# Designing a minibinder for a bacterial sugar transporter

The target, from the bacterial PTS system maltose and glucose-specific transporter subunit IICB: MPGAPGKSGYNVPAILEALGGADNIVSLDNCITRLRLSVKDMSLVNVQALKDNRAIGVVQLNQHNLQVVIGPQVQSVKDEMAGLMHTVQA

The starting 93-residue minibinder: SIVVKELEFEGVKVKVKKYKGYYVIEALGVAVEVDPQENGKYLAFPNIILKDGTPIPVLEENLVINVPDKDEEELIRKVKRLAKRVYEKYIKQ

In silico complex, binder last:
């Protein structure tokens, strides 16, 4: 009976934590199946935690840019994640 | 800003969608996400589009495409060839 997935069907809070939390994310977008992110500190990104939370793959483009392959629900995951980040106050 | 174009190359209908910082090029039930890089290199990420519209990433077919002069038509042709290979290997089978 562990918690049901959110609207996207994913544990988006866990995915956000795996990316180093809202404070680590500089930009967040998506395309067809991939989240497109820039992060402050790549060492805070836990690739295994992303995969444990149903990420299909992770592509690191450079020191600060990565893409997380989610699949068909990526837009919903991105929207839910952006919502979580918006409620986090500095 | 999204720009939708429909083209035909060698009898294959190709749809080109342009986004900020990337393209989506669709042919033969395959949607290829294309990320421009430096020096005429493009990362290409194919997805199979199921009958209900569900996109399925095909990670083993990810490809770096070289178009040194950055000619858009040549890029589209090379991406269409990737889409055709994915179609033949994963859909037509």
């Amino acid at each position: 009976m562990p918690g049901a997935p959110g609207k996207s069907g994913y544990n988006v809070p866990a995915i956000l934590e795996a990316l180093g939390g809202a404070d680590n994310i500089v930009s967040l977008d998506n395309c067809i199946t991939r989240l497109r992110l820039s992060v402050k500190d790549m060492s805070l990104v836990n690739v295994q935690a992303l995969k444990d939370n149903r990420a299909i793959g992770v592509v690191q483009l450079n020191q600060h840019n990565l893409q997380v392959v989610i699949g068909p629900q990526v837009q919903s995951v991105k929207d839910e994640m952006a919502g979580l980040m918006h409620t986090v106050q500095a | 800003s999204i720009v939708v174009k429909e083209l035909e190359f060698e009898g294959v209908k190709v749809k080109v969608k342009k986004y900020k910082g990337y393209y989506v090029i669709e042919a033969l039930g395959v949607a290829v996400e294309v990320d421009p890089q430096e020096n005429g290199k493009y990362l290409a990420f194919p997805n199979i589009i199921l009958k209900d519209g569900t996109p399925i990433p095909v990670l083993e077919e990810n490809l770096v495409i070289n178009v040194p002069d950055k000619d858009e038509e040549e890029l589209i042709r090379k991406v269409k060839r990737l889409a055709k290979r994915v179609y033949e290997k994963y859909i037509k089978q």

The target site combines loop residues C31, I32, T33, L61, G71 and P72 with strands bearing positively charged R34 and R36, polar N30 and Q67, and a nonpolar patch around I56, G57, V59 and V69. The binder meets it mainly through its own strands. Every structure and binding effect here is computed rather than measured.

Each mutant is built from and compared with the current lead, the best design so far. All mutations are in the binder, and target residues are identified as such.

## The nonpolar patch

Binder P57 rests against target T33 and V69. What does P57I do?

It is predicted to be damaging. Isoleucine keeps target T33, but both it and binder L59 lose target V69. Proline's rigid ring may position this stretch of the binder.

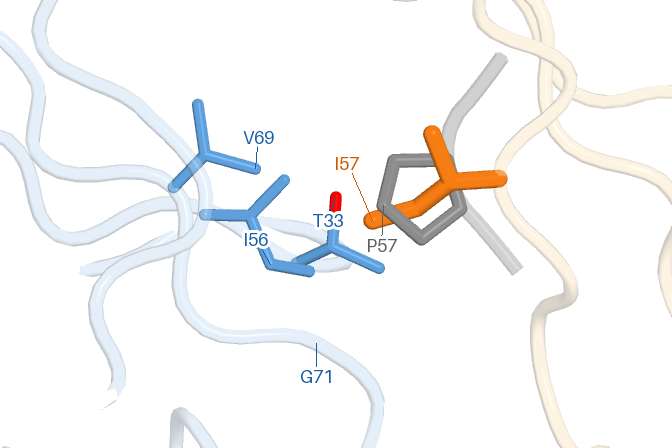
P57I near target T33 and V69, with the old side chain gray, the new one orange and target residues blue. These views use one predicted model apiece and draw its polar contacts as dashes; some don't hold up in repeat predictions, and the text doesn't count them.

Binder L59, in a loop, touches target I56 and V69. How does L59M fare?

This mutation is predicted to be advantageous and enters the current lead. Methionine keeps target V69 while giving up I56, so any benefit may come from how its flexible chain fits.

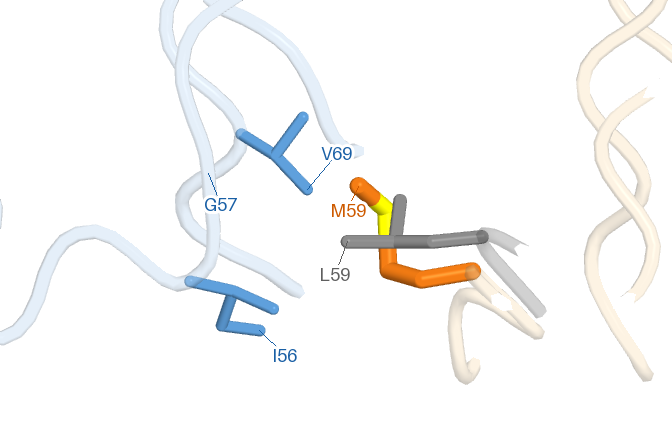
L59M beside target I56, G57 and V69.

## The arginines and the neighboring loop

Binder G21 grazes target R36, while F45 lies against target R34 and V59. What follows from G21D with F45W?

The pair is predicted to be damaging, although D21 forms a salt bridge with target R36 and W45 keeps phenylalanine's partners. The contacts do not explain the result.

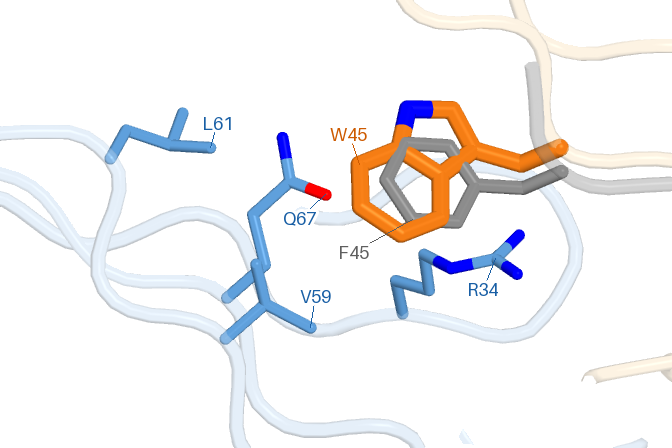
F45W among target R34, V59, L61 and Q67.

Binder E33 nestles against target C31, I32 and R34, hydrogen-bonding to the I32 backbone and pairing with R34's charge. What if E33Q accompanies F45L, which replaces the ring against target R34 and V59?

The prediction is a damaging change. Q33 touches target C31 and hydrogen-bonds to Q67, L45 retains only target R34, and binder positions 33 and 35 lose their salt bridges to that arginine. Lost charge and lost ring could both contribute.

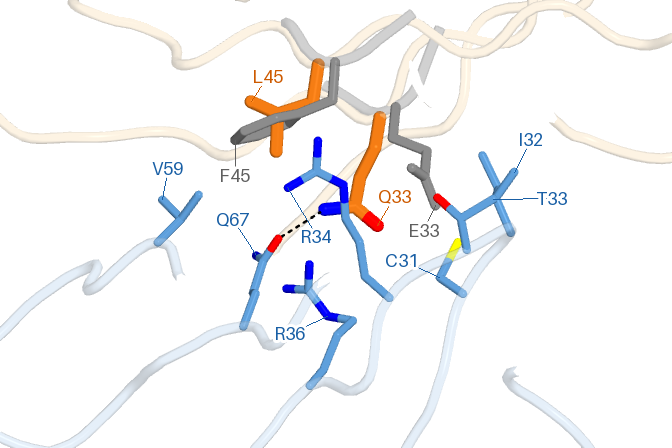
E33Q and F45L around target C31, R34, V59 and Q67.

Binder D35 forms salt bridges with target R34 and R36 and a hydrogen bond with Q67, while binder M59 touches target V69. How do D35E and M59L perform together?

They are predicted to be severely damaging. E35 keeps the polar links and L59 regains target I56, but F45 loses target V59. Undoing L59M probably costs something, and the longer acid may add strain.

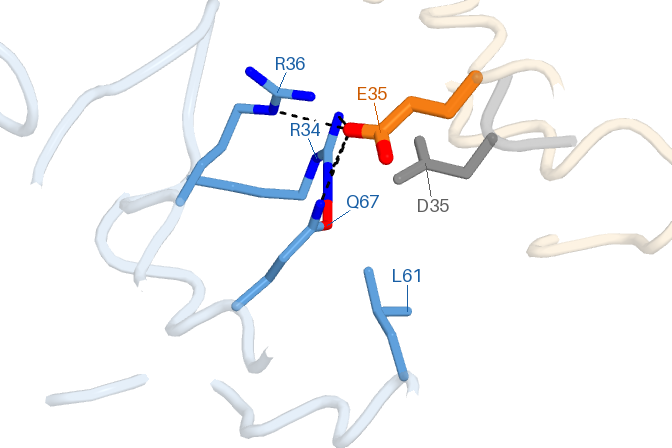
D35E with target R34, R36 and Q67.

Binder N47 hydrogen-bonds to target T33, and P57 meets target T33 and V69. What comes of N47D plus P57Y?

A strongly damaging effect is predicted. D47 keeps the bond and adds target I32, but Y57 loses target T33 and M59 loses target V69. Tyrosine may crowd the patch, or the new charge may be poorly accommodated.

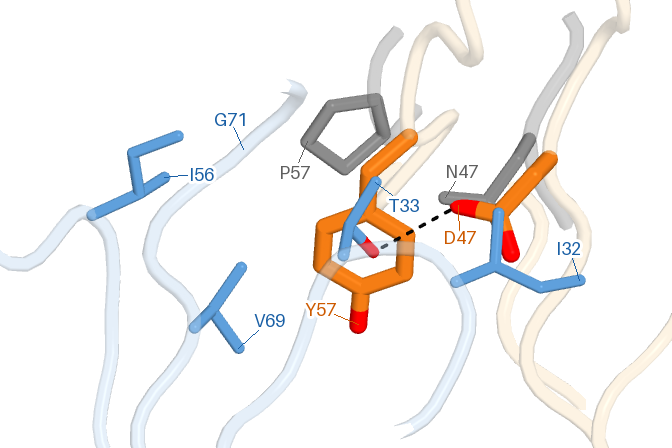
P57Y and N47D near target I32, T33 and V69.

What happens when E33Y replaces the acid that engages target R34, C31 and the I32 backbone?

The mutant is predicted to be severely damaging, and no reliable bound arrangement emerges. A bulky neutral ring probably cannot stand in for the carboxylate.

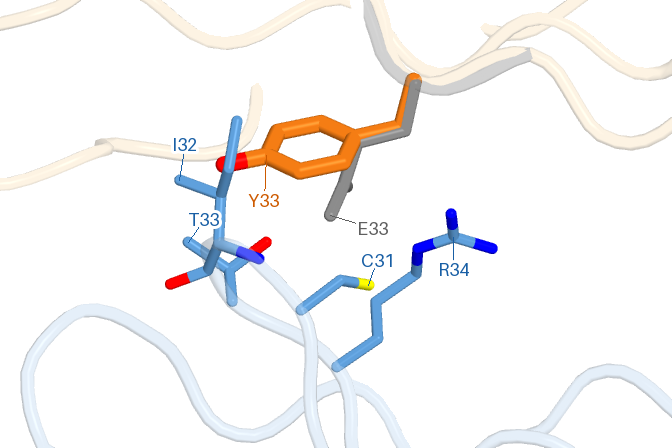
E33Y laid onto the earlier design's pose, beside target C31, I32, T33 and R34.

## Around target L61 and R36

Binder Q37 only brushes target L61, and L63 has no lasting target contact. What is the effect of Q37L with L63E?

Together they are predicted to be advantageous, and both join the current lead. Their own contacts scarcely change, but F45 shifts from target V59 to V69 and M59 gains target G57. The benefit may be indirect, and neither mutation can claim it alone.

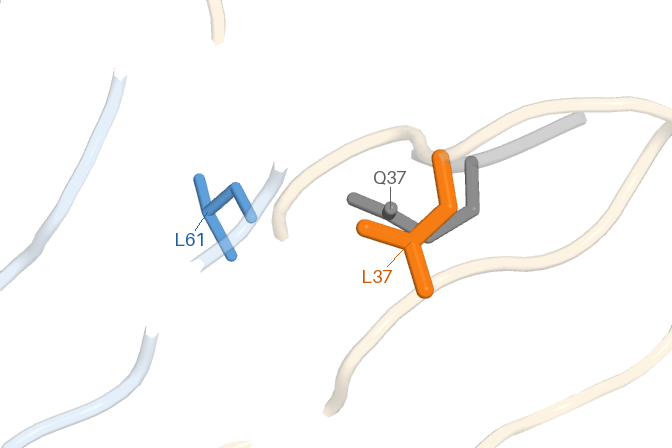
Q37L next to target L61.

Binder D35 links target R34, R36 and Q67, whereas binder I56 skims target P72. Where do D35M and I56M leave the design?

The combination is predicted to be highly damaging, with no dependable model of the complex. Removing the acid beside the arginines is a plausible cause, though I56M may contribute.

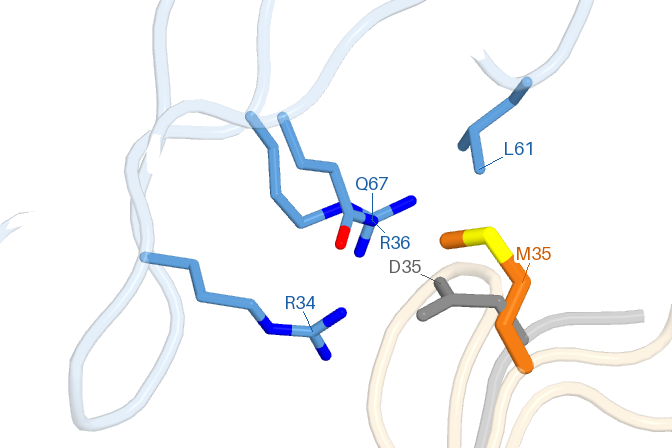
D35M with target R34, R36, L61 and Q67.

Binder Y22 leans on target C31 and R36. How does Y22S compare?

It is predicted to be severely damaging. Serine makes only glancing contact with target R36 and is probably too short to cover the surface the ring occupies.

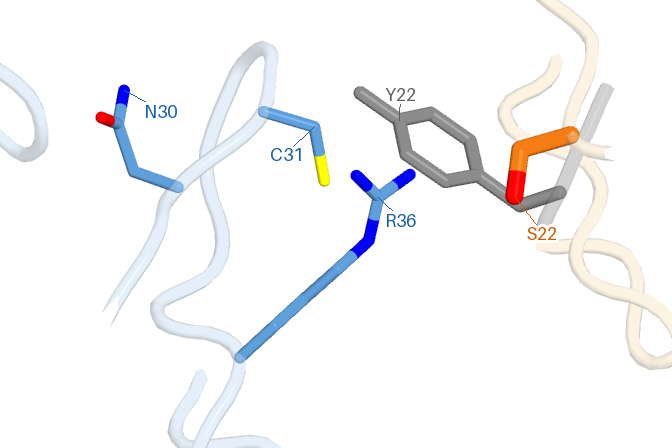
Y22S near target N30, C31 and R36.

Binder L37 makes marginal contact with target L61. What does L37G change?

The mutation is predicted to be damaging. Glycine has no stable target contact, F45 moves from target V69 back to V59, and M59 loses target I56 and G57. A more flexible strand may unsettle packing elsewhere.

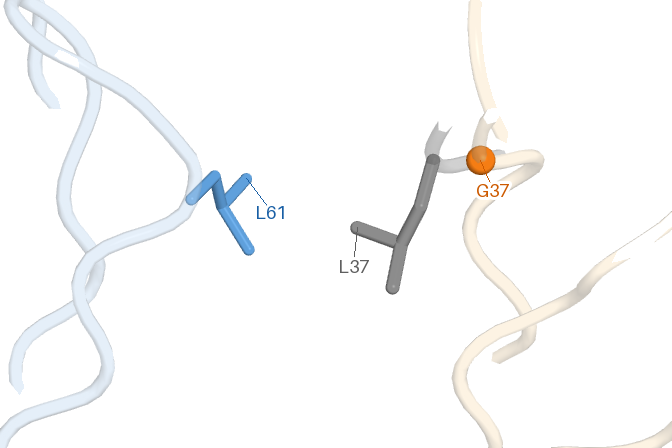
L37G beside target L61.

In the current lead, L37 grazes target L61 and M59 spans target I56, G57 and V69. What about L37R with M59Y?

This pair is predicted to be damaging. R37 lies against target L61 and hydrogen-bonds to its backbone, Y59 keeps methionine's partners, and F45 trades target V69 for V59. The added contacts may not repay that shift, or the cost of another positive charge near the target's arginines.

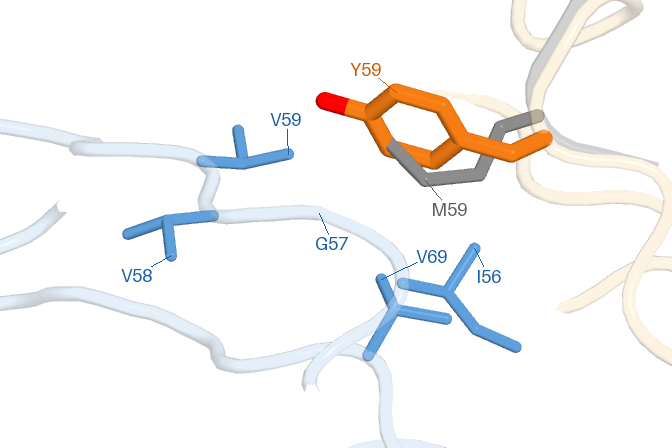
M59Y over target I56, G57 and V69.

## Target I32 and the polar center

Binder V24 touches target I32, and N47 hydrogen-bonds to target T33. What results from V24F and N47Q?

The predicted effect is strongly damaging. Each keeps its partner, but the hydrogen bond disappears. Binder Y22, F45 and P55 also lose target C31, V69 and P72, respectively, suggesting that added bulk pries the surfaces apart.

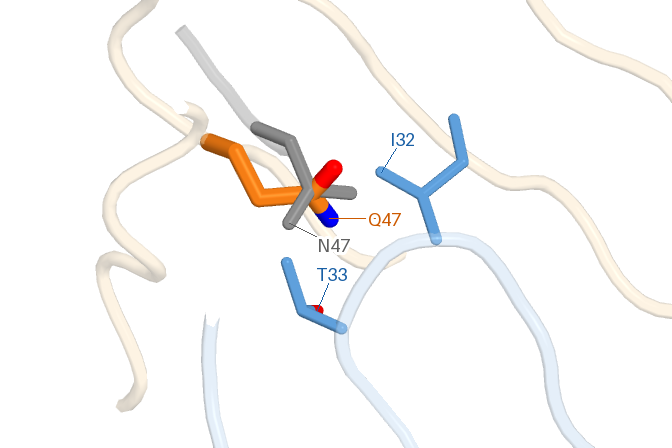
N47Q beside target I32 and T33.

How does D35L fare on its own, replacing the partner of target R34, R36 and Q67?

It is predicted to be severely damaging. Leucine reaches only target L61, while binder E33, F45 and M59 lose target C31, V69 and G57, respectively. Aspartate's polar network likely helps seat the wider interface.

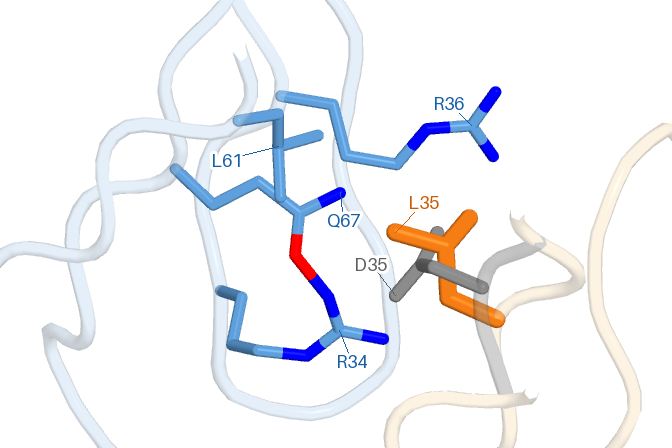
D35L among target R34, R36, L61 and Q67.

Binder Y22 covers target C31 and R36, while A31 just reaches target I32. What do Y22F and A31E bring?

The mutant is predicted to be damaging. F22 keeps the same partners, and E31 presses against target I32. A charge beside that nonpolar side chain may be costly, as may the missing hydroxyl.

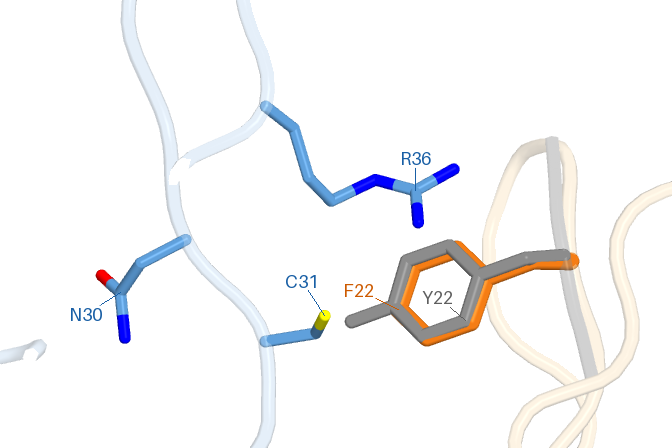
Y22F with target N30, C31 and R36.

## The surface around target V59 and V69

Binder L43 lightly touches target V59 and L61, and N66 has no persistent target contact. How do L43Y and N66K turn out?

They are predicted to be advantageous, and the current lead takes both. Y43 settles against target V59 and L61, and binder D35 and L37 also close onto that leucine. K66 stays out of steady contact, so fuller packing by tyrosine is a plausible explanation, though the effects are not separated.

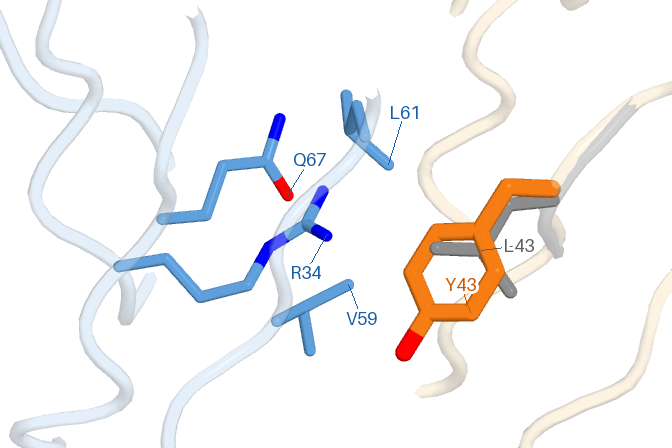
L43Y near target V59 and L61.

Binder F45 now rests on target R34 and V69. What does F45L do alone?

A damaging effect is predicted. Leucine keeps both partners, E33 gains hydrogen bonding to target T33, and P57 gains target I56, while M59 loses target G57. The contacts give no clear explanation, though phenylalanine may simply fill this space better.

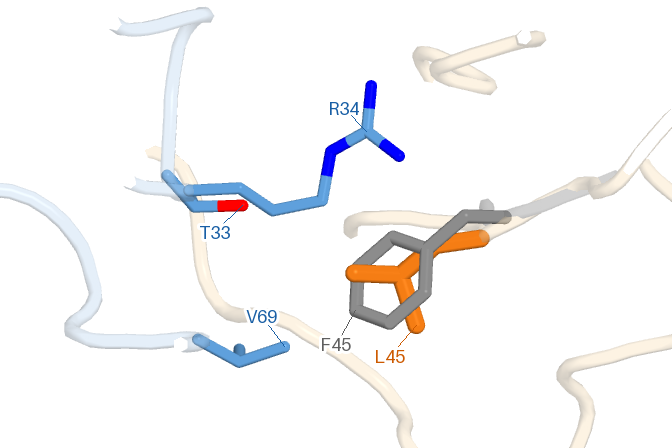
F45L beside target T33, R34 and V69.

## The whole interface

The best design carries Q37L, L43Y, L59M, L63E and N66K. It is predicted to be far better than the start, with a confidently modelled interface.

Its sequence: SIVVKELEFEGVKVKVKKYKGYYVIEALGVAVEVDPLENGKYYAFPNIILKDGTPIPVMEENEVIKVPDKDEEELIRKVKRLAKRVYEKYIKQ

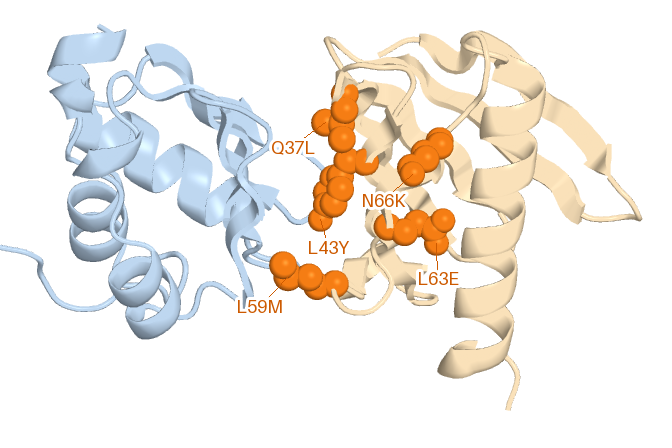
The final complex, with the target pale blue, the binder pale orange and side chains that differ from the start as orange spheres.

The predictions favor an acidic center on the binder: glutamate at 33 for target R34 and the I32 backbone, and aspartate at 35 for target R34, R36 and Q67. Around it they favor aromatic rings, with Y22 against target C31 and R36, F45 against target R34 and V69, and probably Y43 over target V59 and L61. Binder L37, P57 and M59 supply further nonpolar contact, while compact V24, N47, T54 and P55 fit the target's loops.

The predictions disfavor neutral replacements for the central acids, smaller side chains in place of Y22 or F45, glycine at 37 and replacement of P57. Paired mutations also caution against extra bulk at binder positions 24, 35, 45 and 47. An added salt bridge or hydrogen bond does not by itself ensure better predicted binding.